# Side-chain swaps in a minibinder against an Acinetobacter DUF2059 protein

A methionine at the very end of a helix offered a flexible, nonpolar landmark on the target, a DUF2059 domain-containing protein from Acinetobacter. It belonged to a largely helical site where hydrophobic and charged side chains mingled.

Target sequence: MKTKVIFSSLLCLMMAQNLFAELPQRNNLSPQLKASLSDKILSKDEIMQGADRSQNIYFTCLSETSESIKKQFPNANKDMLINITNATCENPEDLFNVYNILLASSSMNKPMSEKQASVFIENAYKKNGREKTNEAVRAKVLKDLRIIE

Starting minibinder, 93 residues: MSVLAAYLFFQIVRFAYKYMKEQKVDEENKKKIEEILKQIYKALEKDDHEKAKELLKELKEIVDKTSGKEVTEGEKYLRAFIEELIEHLEKEQ

In silico complex, binder last:
């Protein structure tokens, strides 16, 4: 049985997540995500396509991560499942939030770039904390994906 | 406007556009939805919770009129986040 390999893989995933979020400001987006964001003002069609893609990436991350945790740790309690799943998917979540803001700004004729939208998100995280800012959306999405009750 | 209200509104905008694409909402109703979304945001900026709730209910009515035979993913999330924002605004009073 390869129990040590399974635990090492989950531990490495958790450690890698901490390293990417560790730039000592939990309220900032990861450097890799920020480097990938564009200064370009996107068209409405480009924003809608990015919104679809960012949702698929985020929801897939949540579903695949939670399923992996359930398989590796079938007795994990609900809080462990939620905390690890959300921590693992913070980068997809932040991109999902960037496109929430881009859609809203575009519909109100206040165009902005991905980088400008990311600053809005970092300011929200700085003001209220990452967890409080995302709490209700996380709970709703996890329930609708049937990851929690 | 609270942080939670802002992010619930952003979710409503995201899923309104997904819904309109899925249901191929006609241009006239698309413009009505977009205008109501703008008005909801303005009401939230002014902390006019009663006006925001009224507009959210009006948005639900347009979704009722434009929905097809089957509930799409976009409709499901759109309705859910509308209800969450209404509930949040009621608690903030």
């Amino acid at each position: 049985m390869k129990t040590k390999v399974i635990f090492s893989s989950l531990l490495c995933l958790m450690m890698a997540q901490n390293l990417f979020a560790e730039l000592p400001q939990r309220n900032n987006l990861s450097p890799q995500l920020k480097a990938s964001l564009s200064d370009k003002i996107l068209s409405k069609d480009e924003i809608m396509q990015g919104a679809d893609r960012s949702q698929n990436i985020y929801f897939t991350c949540l579903s695949e991560t939670s399923e992996s945790i359930k398989k590796q740790f079938p007795n994990a309690n609900k809080d462990m499942l939620i905390n690890i799943t959300n921590a693992t998917c913070e980068n997809p979540e932040d991109l999902f939030n960037v496109y929430n803001i881009l859609l809203a700004s575009s519909s109100m004729n206040k165009p902005m770039s991905e980088k400008q939208a990311s600053v809005f998100i970092e300011n929200a995280y700085k003001k209220n904390g990452r967890e409080k800012t995302n709490e209700a959306v996380r709970a709703k999405v996890l329930k609708d994906l049937r990851i929690i009750e | 406007m609270s942080v939670l209200a802002a992010y619930l509104f952003f979710q409503i905008v995201r899923f309104a556009y997904k819904y309109m694409k899925e249901q191929k909402v006609d241009e006239e109703n698309k413009k009505k939805i977009e205008e109501i979304l703008k008005q909801i945001y303005k009401a939230l900026e002014k902390d006019d919770h009663e006006k925001a709730k009224e507009l959210l209910k009006e948005l639900k009515e347009i979704v009722d009129k434009t929905s097809g035979k089957e509930v799409t993913e976009g409709e499901k999330y759109l309705r859910a986040f509308i209800e969450e924002l209404i509930e949040h605004l009621e608690k903030e009073q």

The binder's first helix supplied most of the starting interface, while its second met target Met108 and its fourth reached target Lys140 and Asp144. All structures and binding effects here were computed, and none was tested by experiment. Each candidate carried one swap and was compared with the baseline, the best design up to that point.

## 1. Glutamine 11 to arginine

Swapping glutamine 11 to arginine in the binder's first helix was predicted to weaken binding. The glutamine had rested against target Val137, whereas the candidate could not be placed reliably. A longer, charged side chain may have suited that nonpolar neighbor poorly.

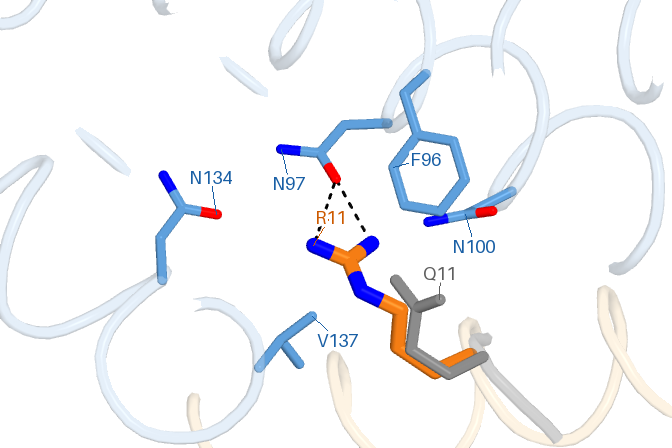
Binder glutamine 11 (gray) to arginine (orange), with target Phe96, Asn97, Asn100, Asn134 and Val137 in blue. Only one of the repeated predictions is pictured each time, with dashes for its possible hydrogen bonds; the text goes by what most predictions agree on, which may be fewer bonds.

## 2. Lysine 21 to aspartate

Changing lysine 21 to aspartate, farther along that helix, scored below the baseline. The lysine had formed a salt bridge with target Asp52. The candidate's position was uncertain, so repulsion between the two carboxylates was only a plausible explanation.

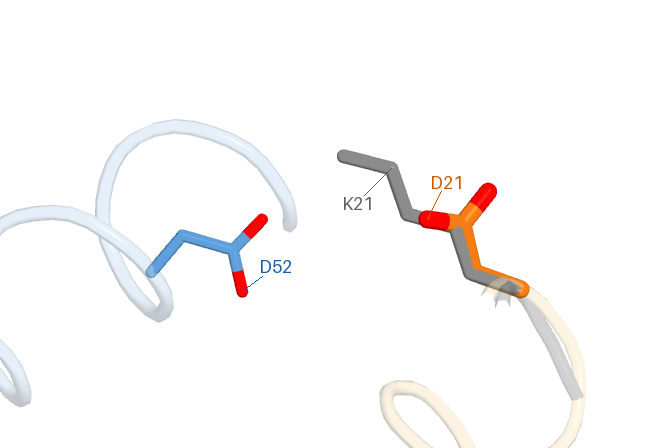
Lysine 21 to aspartate near target Asp52, with the candidate overlaid on the earlier pose.

## 3. Valine 3 to glutamate

With the swap of valine 3 to glutamate, near the start of the first helix, predicted affinity rose sharply. Valine had touched target Asn128; glutamate instead lay against Asn134 in a target loop and hydrogen-bonded to its backbone.

The whole binder shifted. Its Leu4 and Tyr7 reached target Lys140, Tyr7 exchanged target Asn97 for Phe96, and binder Phe10 left target Ile101 and Phe120. Carboxylates readily accept hydrogen bonds from backbone amides, and this one may have anchored the new arrangement. The candidate became the baseline.

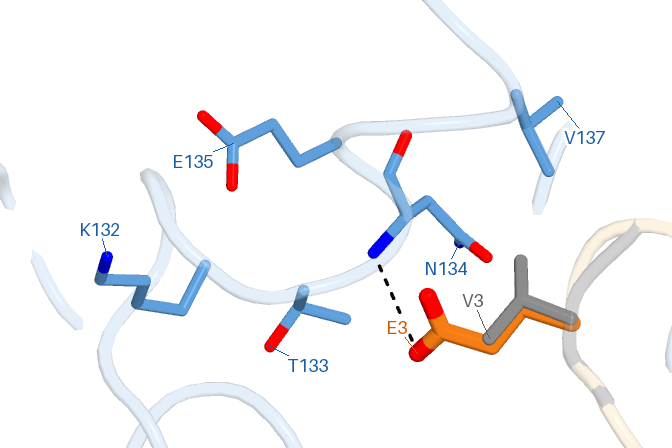
Valine 3 to glutamate beside target Thr133, Asn134 and Glu135, with the old binder overlaid on the new pose.

## 4. Glutamate 84 to tryptophan

In the fourth helix, glutamate 84 to tryptophan was computed to be strongly unfavorable. The glutamate had made a salt bridge with target Lys140, which a neutral indole could not replace. Lost charge or added bulk may have been responsible, but no dependable pose emerged to distinguish them.

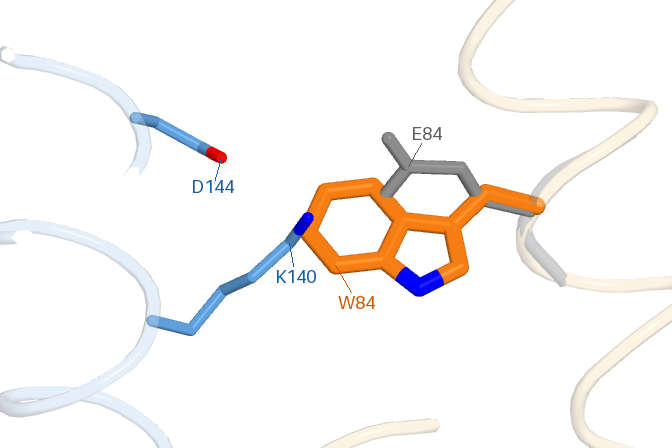
Glutamate 84 to tryptophan near target Lys140 and Asp144, with the candidate overlaid on the earlier pose.

## 5. Tyrosine 17 to aspartate

The candidate changing tyrosine 17 to aspartate, in the first helix, was predicted to bind worse. Both side chains touched target Met48, but aspartate brought a negative charge close to target Asp45. Binder Lys21 gained a salt bridge to that same residue, while binder Glu3 lost its hold on target Asn134. Repulsion and the lost loop contact probably outweighed the new pairing.

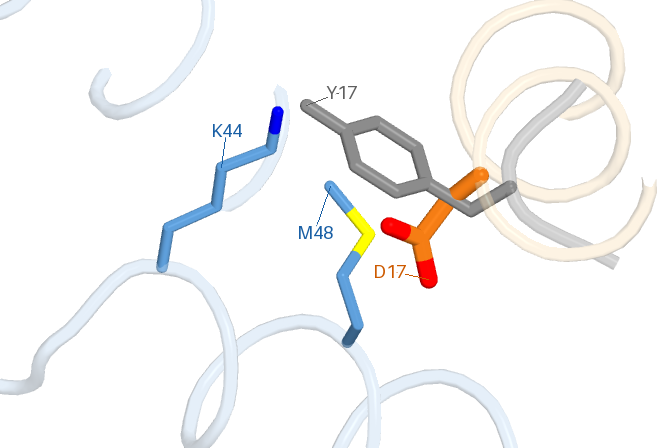
Tyrosine 17 to aspartate, with target Lys44 and Met48.

## 6. Phenylalanine 81 to glutamine

Swapping phenylalanine 81 to glutamine in the fourth helix scored far below the baseline. Neither residue touched the target consistently, and binder Leu8 gained a contact with target Lys140, so the interface did not explain the loss. The ring may have supported the binder's own fold.

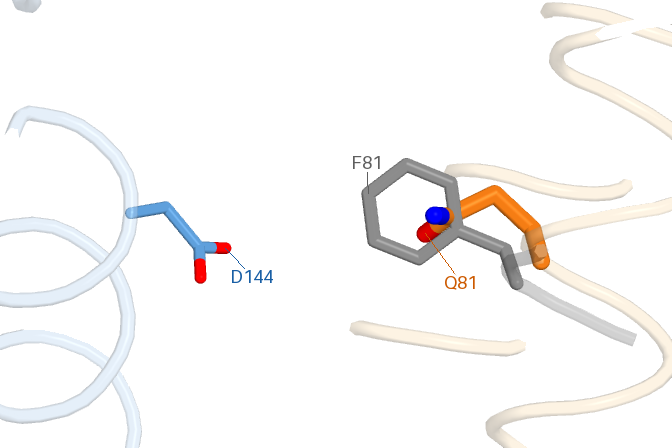
Phenylalanine 81 to glutamine, with target Asp144.

## 7. Lysine 42 to tryptophan

After the swap of lysine 42 to tryptophan in the second helix, predicted affinity fell. Each side chain leaned on target Met108. Aromatic rings often pair well with methionine, but this one found no additional partner, and the contacts left the decline unexplained.

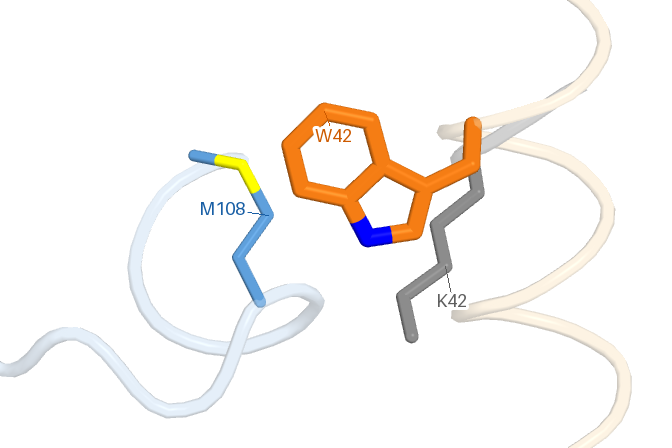
Lysine 42 to tryptophan beside target Met108.

## 8. Tyrosine 7 to phenylalanine

Changing tyrosine 7 to phenylalanine in the first helix was predicted to weaken binding. Both rings nestled among target Phe96, Val137, Lys140 and Val141. The missing hydroxyl was the only chemical difference, which suggested that it mattered, although no hydrogen bond to the target accounted for its value.

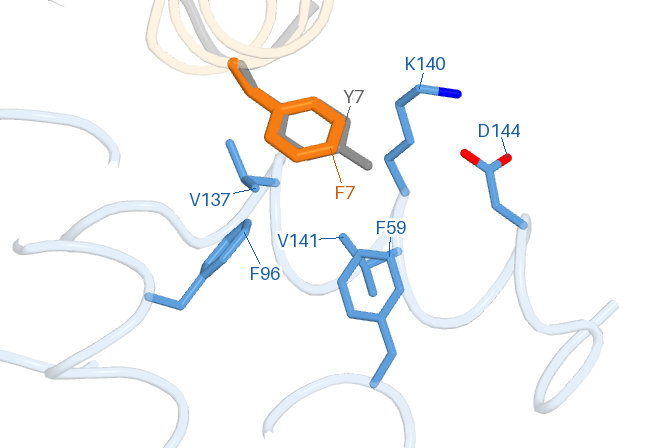
Tyrosine 7 to phenylalanine among target Phe59, Phe96, Val137, Lys140, Val141 and Asp144.

## 9. Tyrosine 17 to tryptophan

Changing tyrosine 17 to tryptophan in the first helix was predicted to strengthen binding. Tyrosine had rested on target Met48; tryptophan kept that contact and extended to target Lys44, Ile47, Leu103 and Ser106. The broader ring appeared to cover this largely nonpolar patch more fully, a reading consistent with the poorer showing of the small, charged aspartate. Trp17 joined Glu3 in the baseline.

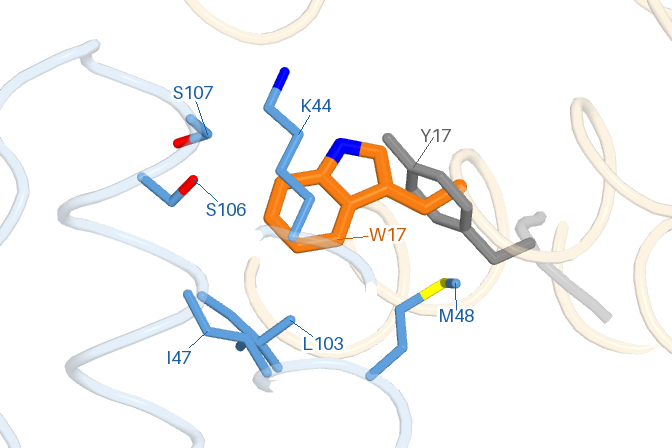
Tyrosine 17 to tryptophan among target Lys44, Ile47, Met48, Leu103, Ser106 and Ser107.

## 10. Glutamate 34 to aspartate

Shortening glutamate 34 to aspartate in the second helix was computed to be highly unfavorable. The salt bridge to target Lys44 disappeared, and aspartate found no lasting partner. Elsewhere, binder Glu3 let go of target Asn134, and binder Glu84 no longer sat near the like charge of target Asp144. The swap preserved charge, so the likely problem was reach, which had shrunk by one methylene group.

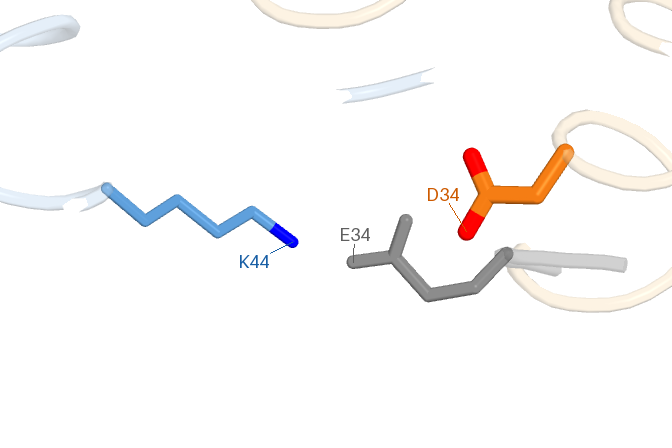
Glutamate 34 to aspartate, with target Lys44.

## 11. Phenylalanine 10 to alanine

Trimming phenylalanine 10 to alanine in the first helix scored above the baseline. The ring had lain against target Asn100 and Ala104. Alanine touched target Asn100 and Leu103, while neighboring binder Phe9 took over the contact with Ala104. A methyl group may have let the helices settle together more comfortably. Ala10 was carried forward with Glu3 and Trp17.

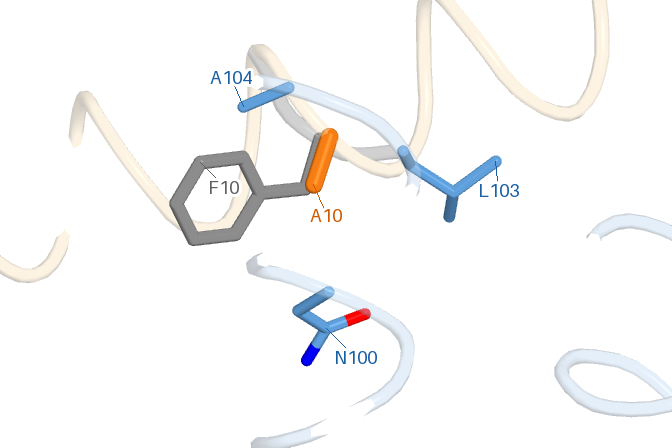
Phenylalanine 10 to alanine opposite target Asn100, Leu103 and Ala104.

## 12. Lysine 21 to serine

The swap of lysine 21 to serine in the first helix left predicted affinity about the same, and it was not kept. The lysine's salt bridge, by now with target Asp45, vanished, and serine made no persistent contact. Binder Glu84 also ceased to lie near target Asp144, perhaps a compensation. The bridge seemed dispensable, suggesting that the earlier aspartate had suffered from its negative charge, though on a different baseline.

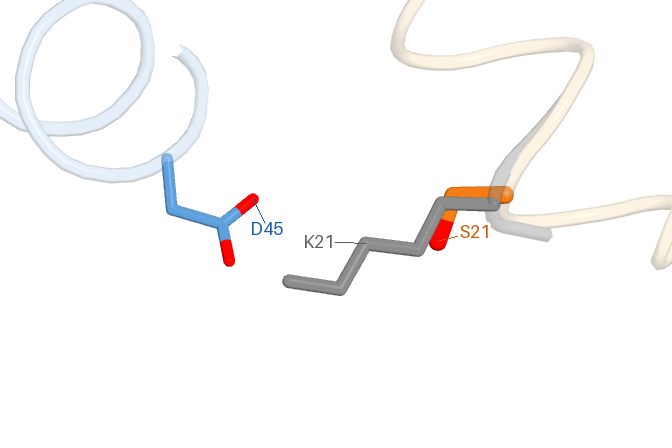
Lysine 21 to serine, with target Asp45.

## 13. Glutamine 11 to asparagine

The candidate changing glutamine 11 to asparagine, in the first helix, was predicted to bind much worse. Both amides hydrogen-bonded to target Asn100, but the binder adopted a different pose. The shorter side chain may have been unable to make that bond from the previous position. Together with the arginine result, this suggested a preference for a neutral amide of glutamine's length.

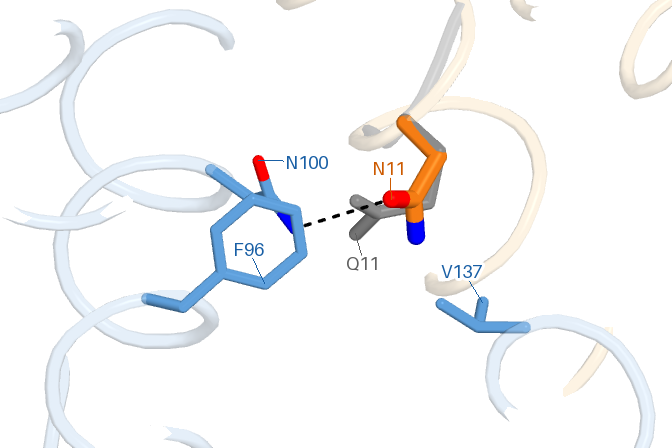
Glutamine 11 to asparagine near target Phe96, Asn100 and Val137, with the old binder overlaid on the new pose.

## 14. Arginine 14 to serine

On swapping arginine 14 to serine, midway along the first helix, predicted affinity fell steeply. Arginine had stretched across target Ala51 and Leu103, forming a salt bridge with target Asp52 and a hydrogen bond with target Gln55. Serine instead touched and hydrogen-bonded to target Asn100 in a different pose. It presumably could replace neither the long aliphatic stem nor the charged tip.

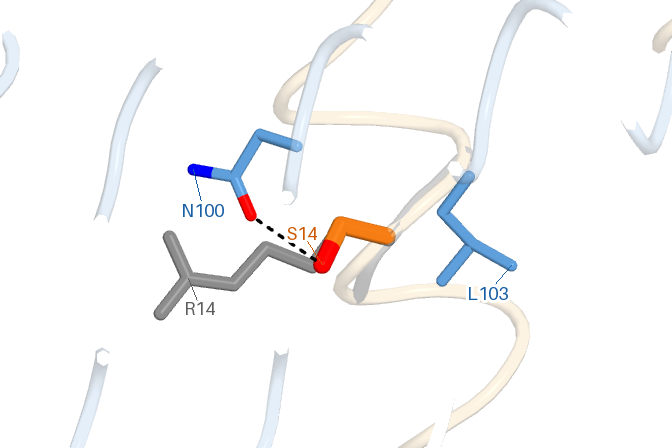
Arginine 14 to serine near target Asn100 and Leu103, with the old binder overlaid on the new pose.

## 15. Tyrosine 7 to leucine

Changing tyrosine 7 to leucine in the first helix was predicted to weaken binding greatly. Tyrosine had fitted against target Phe96, Val137 and Lys140, whereas leucine met target Ile101 in a shifted pose. Binder Glu3 left target Asn134 for Ala124 and a salt bridge with Lys127, and binder Leu4 moved from target Lys140 to Asn128. Since phenylalanine had preserved the local contacts, an aromatic ring probably helped hold this end of the helix in place.

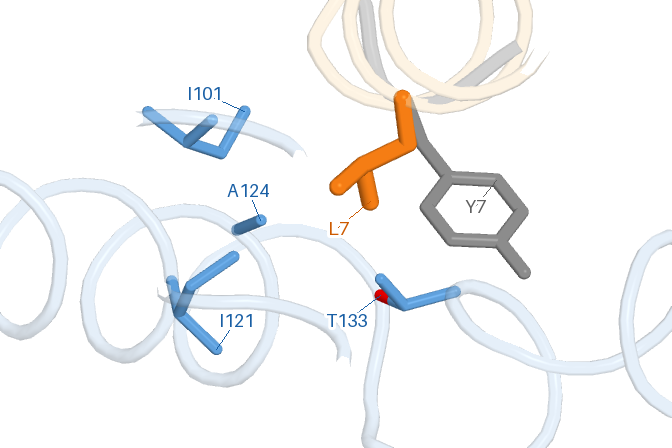
Tyrosine 7 to leucine near target Ile101, Ile121, Ala124 and Thr133, with the old binder overlaid on the new pose.

## The resulting design

The best design combined valine 3 to glutamate, phenylalanine 10 to alanine and tyrosine 17 to tryptophan. It was predicted to bind far better than the start, and its interface was modeled with confidence.

Final sequence: MSELAAYLFAQIVRFAWKYMKEQKVDEENKKKIEEILKQIYKALEKDDHEKAKELLKELKEIVDKTSGKEVTEGEKYLRAFIEELIEHLEKEQ

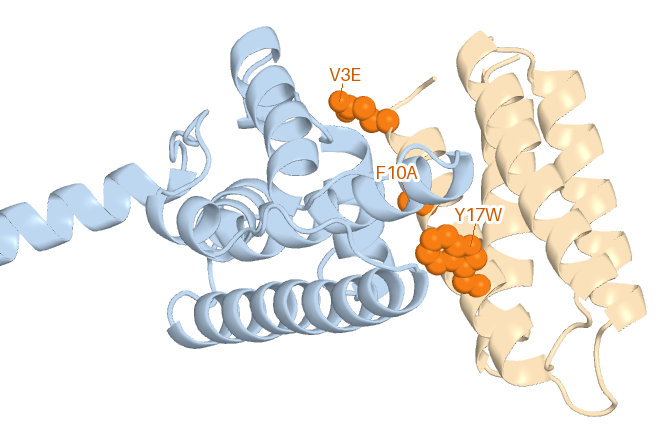
The final complex, with the target pale blue, the binder pale orange and the side chains that differ from the start as orange spheres.

## What the predictions favored

The binder's first helix carried most of the modeled interface. The predictions favored glutamate at position 3 for the backbone of target Asn134, tyrosine at 7 against target Phe96 and Val137, and a small residue at 10 opposite target Asn100 and Leu103. They also favored glutamine at 11 for target Asn100, arginine at 14 for target Asp52 and Gln55, and a broad aromatic ring at 17 over target Ile47 and Met48. On the flanking helices, glutamates at binder positions 34 and 84 were the preferred partners for target Lys44 and Lys140.

The predictions disfavored aspartate at binder positions 17 and 21, shorter side chains at 7, 11, 14 and 34, tryptophan at 42 and 84, and glutamine in place of Phe81. Even conservative swaps could lower predicted affinity, so the reach and shape of a side chain appeared to matter alongside its chemical class.